Substitutions in a nanobody modelled against a Bacteroides SRPBCC family protein

The most distinctive feature of the site is a leucine set between two prolines in a loop of the target, an SRPBCC family protein from Bacteroides. Around this greasy, rather rigid motif lie two strands with small and polar residues, and a helix that presents isoleucine and methionine. The binder was a nanobody, a single antibody domain that contacts its target mainly through three loops, CDR1, CDR2 and CDR3. Residues are numbered sequentially along each chain, not by an antibody scheme. All structures and all changes in binding described here were computed by a model; none was measured.

Target sequence: MTTFESNIKQVQAPQSAVYAKLSDLNNLAQVKDRLPEHKVKNMTFDADTLSMQAPPIGTITLKIVAREPESCITFGTTSSPLPFDLQIHLSPVSDAECQLKLTINMEVNPFIKNMIQRPLQDGLEKMADLLAMIPYTQND

Starting nanobody sequence: QVQLQESGGGLVQAGGSLRLSCAASGNPYLTAFIGWYRQAPGKEREFVAAIFRDGTAGYADSVKGRFTISRDNAKNTVYLQMNSLKPEDTAVYYCASYLDRYWGQGTQVTVSS

Backbone model:
């Protein structure tokens, strides 16, 4: 089992607001058009399913498989040539801020790992940045 | 389900070339990643090269610069062009897919000095 992690991202929103938005992907669909379109155009959402393009792997479909209230949301692949899980970890900072980190866990041999490590790490980091940019509170 | 069939093995003198083919049939989802492995007598099976559907490729250090992996997605076939062959490249070569769960029967490559 190999683990990939993003850097920790600061989010200017309460942990509870971030969790509420991310634990139901229909909430993300409502704010998708407020995000940079080129970063989200290959993504689709419903209440617990996310589909996206992830080169070199291909099209990936994820489903929420576990929720730890306010602290973690776990996605599992339902359709991927390389199965993995993805976790969104939230930690409190204050009543107005929290921290977000992404992890991916997958079973790969060392050669597959070497082939995907750089694009996977880059993609994971970009996703963490995107999630940190979401307007979890609309009244700013 | 996936079926994999290797071809193109044979006997060649050191410094020569061979081109291996791995024809895949069945569920194309399970062939998004195809790899070549080899096993010499008395040794463990080792990785040689692999390629994703988008053409992204990787190689073991022992074959870099001599071997080239490619694929034709329309034919669902992966190729291994082996140049500058050495006696140490003598092995049964296997292709595999889907996290090494589906394997072909193997093709013998023998490099004489």
């Amino acid at each position: 089992m190999t683990t990939f992690e993003s850097n920790i991202k600061q989010v200017q929103a309460p942990q509870s607001a971030v969790y509420a938005k991310l634990s139901d992907l229909n909430n993300l669909a409502q704010v998708k058009d407020r995000l940079p379109e080129h970063k989200v155009k290959n993504m689709t959402f419903d209440a617990d399913t996310l589909s996206m393009q992830a080169p070199p792997i291909g099209t990936i479909t994820l489903k929420i498989v576990a929720r730890e209230p306010e602290s973690c949301i776990t996605f599992g692949t339902t359709s991927s040539p390389l199965p993995f899980d993805l976790q969104i970890h939230l930690s409190p900072v204050s009543d107005a801020e929290c921290q977000l980190k992404l992890t991916i866990n997958m079973e790969v041999n060392p050669f597959i790992k070497n082939m995907i490590q750089r694009p996977l790490q880059d993609g994971l980091e970009k996703m963490a940045d995107l999630l940190a940019m979401i307007p979890y509170t609309q009244n700013d | 389900q996936v079926q994999l069939q290797e071809s193109g093995g044979g006997l060649v003198q050191a410094g020569g070339s061979l081109r291996l083919s791995c024809a895949a049939s069945g569920n194309p989802y399970l062939t998004a990643f195809i790899g070549w492995y080899r096993q010499a007598p008395g040794k463990e099976r080792e990785f040689v090269a692999a390629i994703f559907r988008d053409g992204t490729a990787g190689y073991a250090d022992s074959v870099k610069g001599r071997f080239t992996i490619s694929r034709d997605n329309a034919k669902n076939t992966v190729y291994l062009q082996m140049n500058s062959l050495k006696p140490e490249d003598t092995a049964v070569y296997y292709c595999a897919s889907y996290l090494d769960r589906y394997w072909g029967q193997g093709t013998q490559v023998t490099v004489s000095s």

The leucine is Leu82 of the target, between Pro81 and Pro83. In the starting model, binder Leu99 (CDR3) packed on Leu82 and Pro83, while Phe33 (CDR1) lay against Ile112 and Met115 of the target helix. Binder Phe52 (CDR2) covered Pro56, Ile57, Leu82, Met115 and Ile116. Polar contacts lay around this core: binder Tyr29 hydrogen-bonded to the backbone of target Ser80, and binder Tyr37 and Asp100 to target Asn109. Each mutant below was compared with the working design, the best found up to that point.

The first mutant carried F33L in CDR1. The change was predicted to help binding by a large margin, and it was carried forward. Phe33 had packed on target Ile112 and Met115; Leu33 kept Ile112 and reached Leu82 instead of Met115. A plausible reason is that the smaller, still greasy side chain suited the leucine and isoleucine here better than a flat ring did.

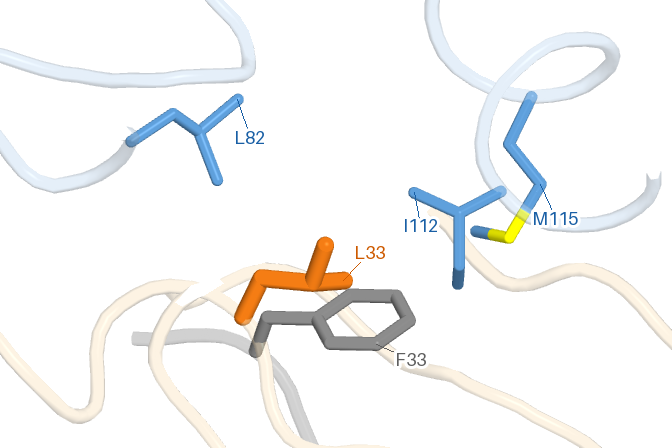
Close-up of F33L, with the old side chain in gray, the new one in orange and target residues Leu82, Ile112 and Met115 in blue. The close-ups each come from a single predicted structure, whose polar contacts are dashed; the text follows the consensus of the predictions, so the two can differ.

The second mutant was Y59M, at the end of CDR2. This variant probably bound the target about equally well, by the model's estimate, and the working design was kept. Neither the tyrosine nor the methionine held a steady contact with the target, which would explain why exchanging an aromatic side chain for a flexible one mattered so little.

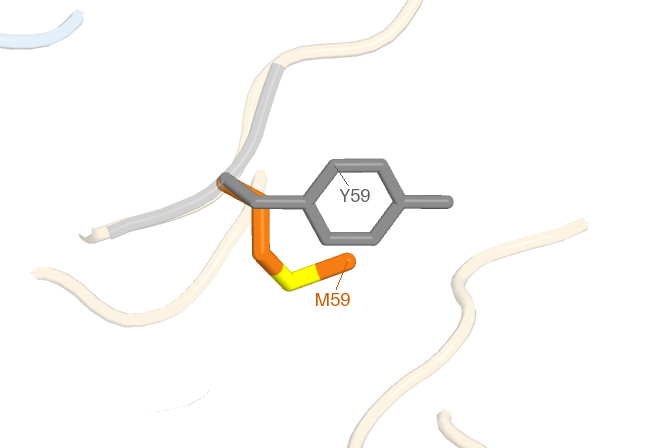
Close-up of Y59M, with no target residue close enough to be drawn.

The third mutant joined A57L in CDR2 to L99S in CDR3. It was computed to be a large regression from the working design and was dropped. Ala57 had only grazed target Met115, whereas Leu99 had packed on Leu82, Pro83, Met106 and Val108. The model gave no reliable placement for the mutant, so its new contacts could not be read. Replacing a greasy side chain with a polar one may have contributed, but the two substitutions were not separated.

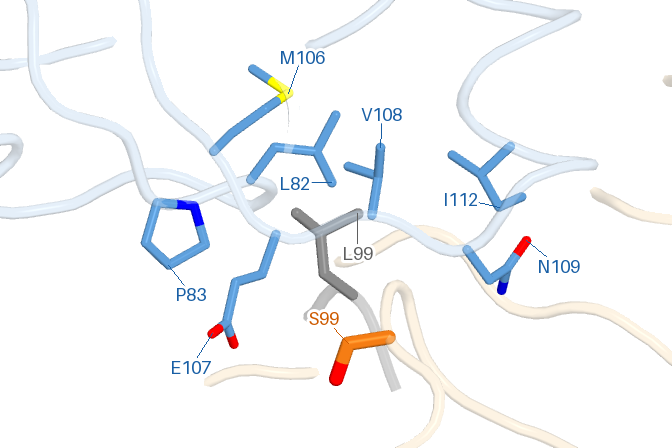
Close-up of L99S, with target residues Leu82, Pro83, Met106, Glu107, Val108, Asn109 and Ile112.

The fourth mutant, L99G, removed the same leucine side chain without adding a polar group. Following this substitution, the binder was expected to bind the target more tightly, and Gly99 entered the working design. The packing on Leu82, Pro83, Met106 and Val108 shrank to light touches on Pro81, Leu82 and Pro83. The contacts therefore do not explain the gain; they show only that the leucine's broad packing was not required.

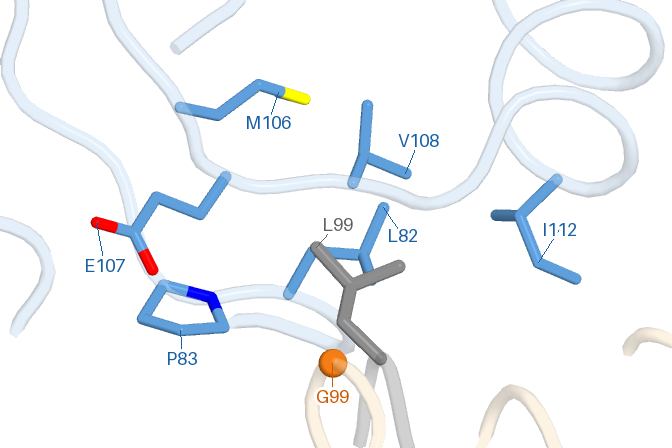
Close-up of L99G, with target residues Leu82, Pro83, Met106, Glu107, Val108 and Ile112.

The fifth mutant was N27S, at the start of CDR1. It rendered the modelled binder neither more nor less sticky toward the target, and it was not adopted. Asparagine and serine are both polar, and neither made a steady contact from this position, so a neutral result was unsurprising.

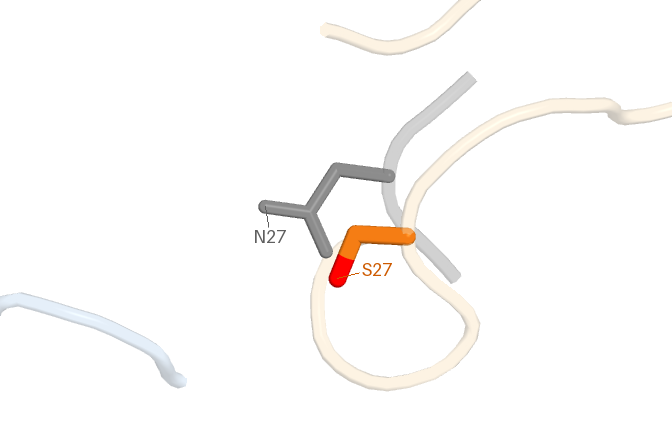
Close-up of N27S, with no target residue close enough to be drawn.

The sixth mutant paired Y29E in CDR1 with F52V in CDR2. This form of the binder was predicted to grip the target more tightly, and both substitutions were carried forward. Tyr29 had by then been packing on target Thr59; Glu29 packed on Gly58 and Thr59, and its side chain hydrogen-bonded to the backbone of Thr59. Val52 kept only light touches on Ile57 and Met115, where Phe52 had packed on Pro56, Ile57, Met115 and Ile116. Hydrogen bonds from Tyr37 and Asp100 to target Asn109 were lost. The new polar contact at Thr59 may have helped, but the pair was tested together and the credit cannot be divided.

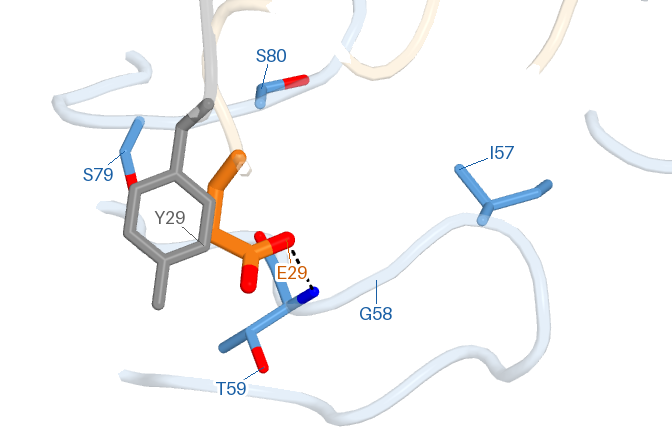
Close-up of Y29E, with target residues Ile57, Gly58, Thr59, Ser79 and Ser80.

The seventh mutant combined D54T in CDR2 with G99D in CDR3. The change was predicted to hurt binding severely, and the working design stood. Asp54 had packed on target Pro56, and Gly99 had lightly touched the Pro81-Leu82-Pro83 loop. No dependable pose was returned for the mutant. A charged aspartate beside so greasy a loop is a plausible cause, though the loss of Asp54 could equally be to blame.

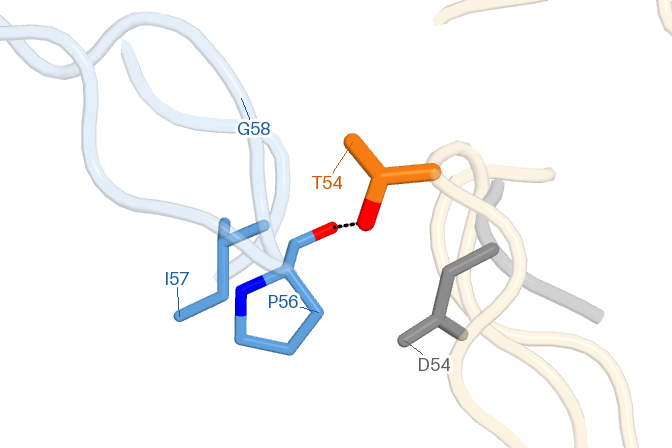
Close-up of D54T, with target residues Pro56, Ile57 and Gly58.

The eighth mutant was L30R in CDR1. This variant probably bound the target worse, in the model's estimate, and was set aside. Leu30 had packed on target Ser79; the arginine side chain instead hydrogen-bonded to the backbone of Thr78. Elsewhere, Phe47 lost its contact with Asn109, Ala50 lost Ile112, and Tyr98 lost its hydrogen bond to the backbone of Thr77. The long, charged side chain gained one polar contact, but perhaps at the expense of these others.

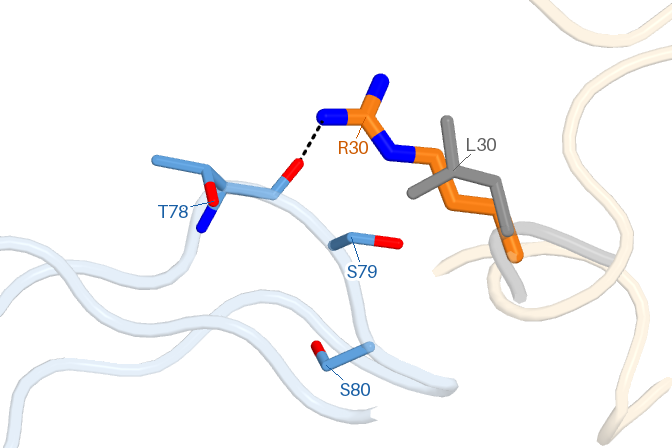
Close-up of L30R, with target residues Thr78, Ser79 and Ser80.

The ninth mutant brought together P28I in CDR1 and Y59M in CDR2. It was modelled as no change from the working design, which was retained. Position 28 made no steady contact with either side chain, and position 59 only brushed target Phe111 before and after. Arg53 gained packing on Pro56 and Ile57, and Leu33 on Pro81, yet these additions brought no predicted benefit.

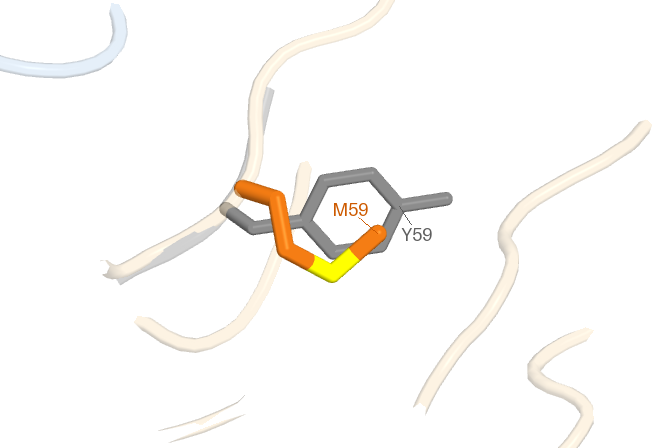
Close-up of Y59M, with no target residue close enough to be drawn.

The tenth mutant, A32H, placed a larger, polar ring in CDR1. Following this substitution, the binder was expected to bind the target far less tightly, and Ala32 was kept. Ala32 had packed on target Pro81. His32 still did so, and added packing on Ile57 and a hydrogen bond to its backbone. However, Glu29 lost both its packing on Thr59 and its hydrogen bond there, and Leu30 lost Ser79. The likeliest reading is that the bulkier side chain disturbed its neighbors in CDR1.

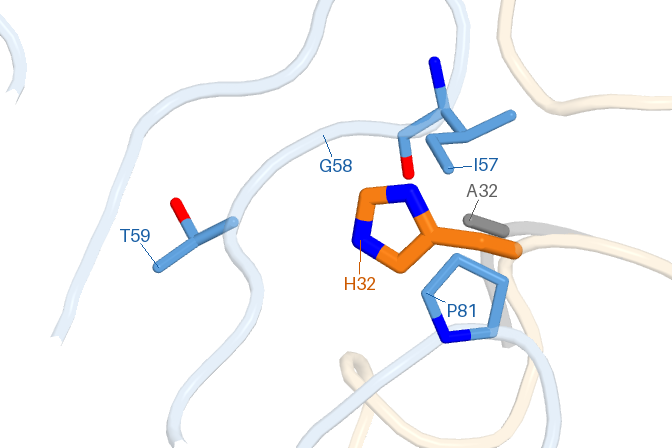
Close-up of A32H, with target residues Ile57, Gly58, Thr59 and Pro81.

The eleventh mutant tested Y59M alone in the updated working design. It rendered the modelled binder no more and no less sticky toward the target, and Tyr59 stayed. Both side chains merely skimmed target Phe111, so the position appeared to lie at the margin of the interface.

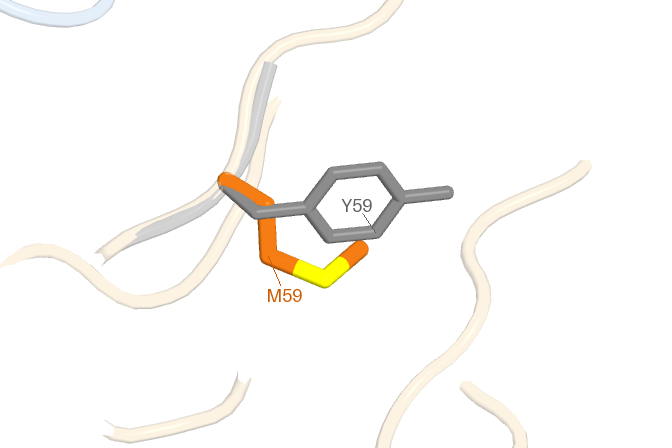
Close-up of Y59M, with no target residue close enough to be drawn.

The twelfth mutant combined T56W in CDR2 with G99E in CDR3. This form of the binder was predicted to grip the target far less tightly, and neither substitution was adopted. Thr56 had made slight contact with target Met115, and Gly99 with Pro81, Leu82 and Pro83. With no trustworthy pose for the mutant, the failure could not be traced to a contact. A bulky ring at one site and a negative charge at the other are both plausible causes.

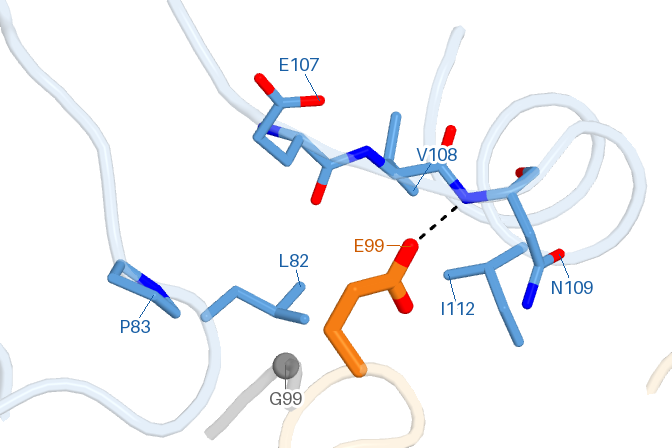
Close-up of G99E, with target residues Leu82, Pro83, Glu107, Val108, Asn109 and Ile112.

The thirteenth mutant introduced two tyrosines, A32Y in CDR1 and V52Y in CDR2. The change was predicted to hurt binding badly, and the working design was unchanged. Ala32 had packed on target Pro81, and Val52 had lightly touched Ile57 and Met115. The model could not place the mutant with confidence. Excess bulk at position 32 is a reasonable suspect, given the result with histidine, but the share due to Tyr52 is unknown.

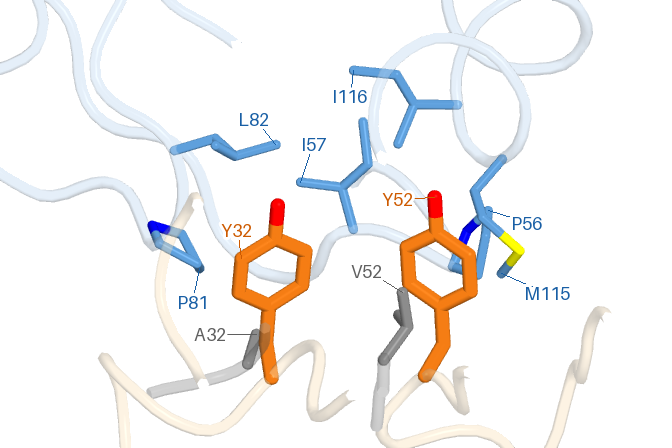
Close-up of V52Y and A32Y, with target residues Pro56, Ile57, Pro81, Leu82, Met115 and Ile116.

The fourteenth mutant joined two CDR2 substitutions, R53P and Y59R. This variant probably bound the target about equally well, as far as the model could tell, and it was not carried forward. The side chain of Arg53 had hydrogen-bonded to the backbone of target Ile57; Pro53 only grazed Pro56 and Ile57. Arg59, like Tyr59, brushed Phe111. The hydrogen bond from Arg53 thus seemed dispensable in this setting, unless Arg59 offset its loss.

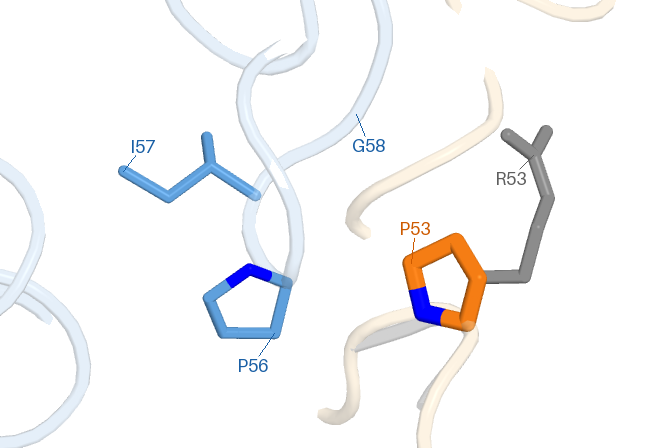
Close-up of R53P, with target residues Pro56, Ile57 and Gly58.

The fifteenth mutant paired L33I in CDR1 with Y98N in CDR3. It was computed to be a large regression from the working design and was rejected. Ile33 packed on target Leu82 and Ile112, just as Leu33 had. Tyr98 had hydrogen-bonded to Thr77, through both its backbone and its side chain, and packed on Ser80, Leu82 and Pro83. Asn98 instead hydrogen-bonded to the backbone of Ser80 and Pro81 and packed only on Pro83. Loss of the large aromatic side chain is the more likely cause, although the pair was not separated.

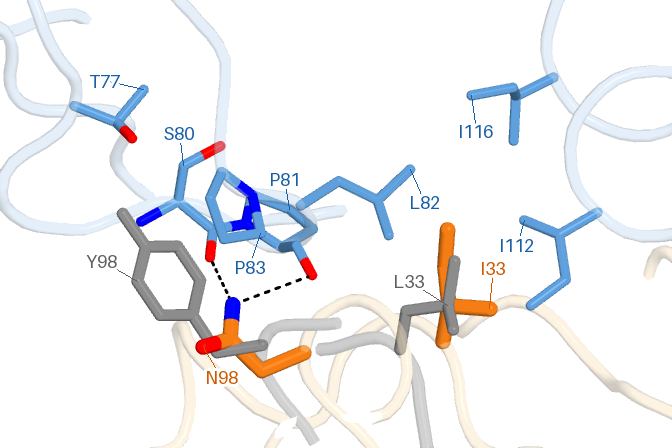
Close-up of Y98N and L33I, with target residues Thr77, Ser80, Pro81, Leu82, Pro83, Ile112 and Ile116.

The sixteenth mutant was G99P in CDR3. Following this single substitution, the binder was expected to bind the target much less tightly, and Gly99 remained. The glycine had lightly touched Pro81, Leu82 and Pro83; the proline variant had no reliable pose. Proline is far more rigid than glycine, and may not have allowed the loop the shape it needed.

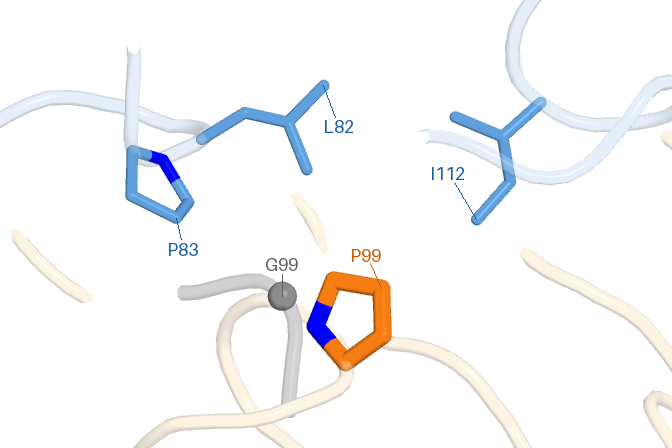
Close-up of G99P, with the variant laid onto the earlier design's pose and target residues Leu82, Pro83 and Ile112.

The seventeenth mutant combined N27S and P28I, neighbors in CDR1. The pair rendered the modelled binder stickier toward the target, and both substitutions were carried forward. Ser27 grazed target Ser79 as Asn27 had, while Ile28 newly touched Ile57, one greasy side chain beside another. Val52 also packed on Ile57, and Arg53 gained packing on Pro56 and a hydrogen bond to its backbone; Leu30 lost Ser79. N27S alone had earlier been neutral, as had P28I alongside Y59M, so the gain may depend on the pair and deserves some caution.

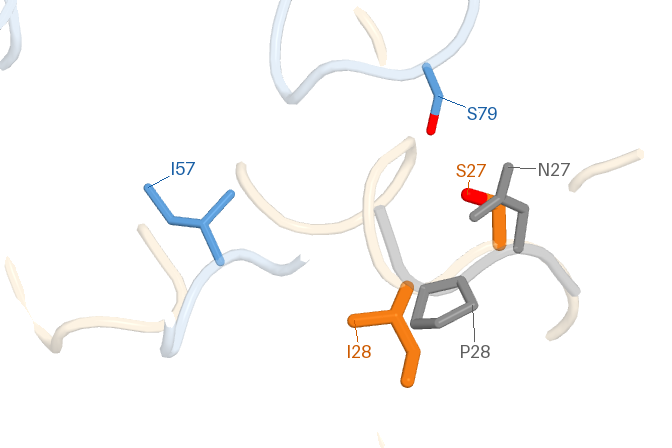
Close-up of N27S and P28I, with target residues Ile57 and Ser79.

This mutant was the overall best. It differed from the starting nanobody by N27S, P28I, Y29E, F33L, F52V and L99G, and was predicted to bind far better.

Final nanobody sequence: QVQLQESGGGLVQAGGSLRLSCAASGSIELTALIGWYRQAPGKEREFVAAIVRDGTAGYADSVKGRFTISRDNAKNTVYLQMNSLKPEDTAVYYCASYGDRYWGQGTQVTVSS

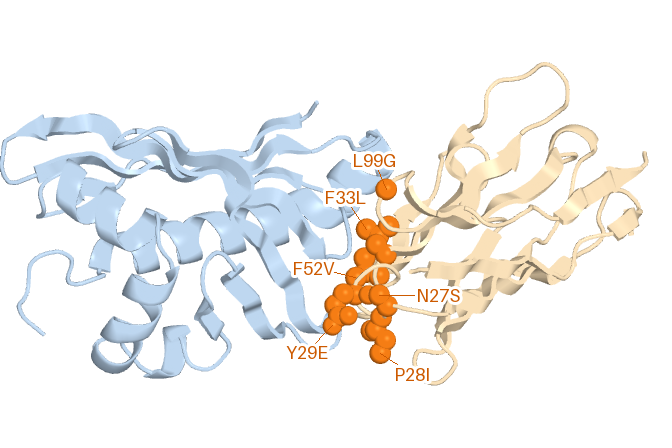
The whole final complex, with the target in pale blue, the binder in pale orange and the side chains that differ from the start as orange spheres.

Taken together, the predictions favored a binder that meets the target's greasy surface with side chains of modest size, framed by a few polar contacts. At position 33, leucine was preferred to phenylalanine against Leu82 and Ile112. Position 32 called for something as small as alanine beside Pro81 and Ile57; histidine was strongly disfavored, and tyrosine failed as part of a pair. Tyr98 appeared valuable for joining aromatic packing on Leu82 and Pro83 to hydrogen bonds with Thr77, though its loss was tested only together with L33I. Phe47 and Ala50 completed the greasy contact with the helix, but were never varied.

Along the strand edge, Glu29 suited Gly58 and Thr59, and Val52 sat well by Ile57, with the caveat that the two arrived together. Position 99 favored glycine. Proline there was clearly disfavored, and serine, aspartate and glutamate appeared only in failed pairs. Arginine at position 30 was also best avoided. Asp54 and Thr56 were replaced only within failed pairs, so keeping them is the cautious choice. Position 59 tolerated methionine and probably arginine, which makes it a poor place to seek affinity but a possible one for adjusting other properties.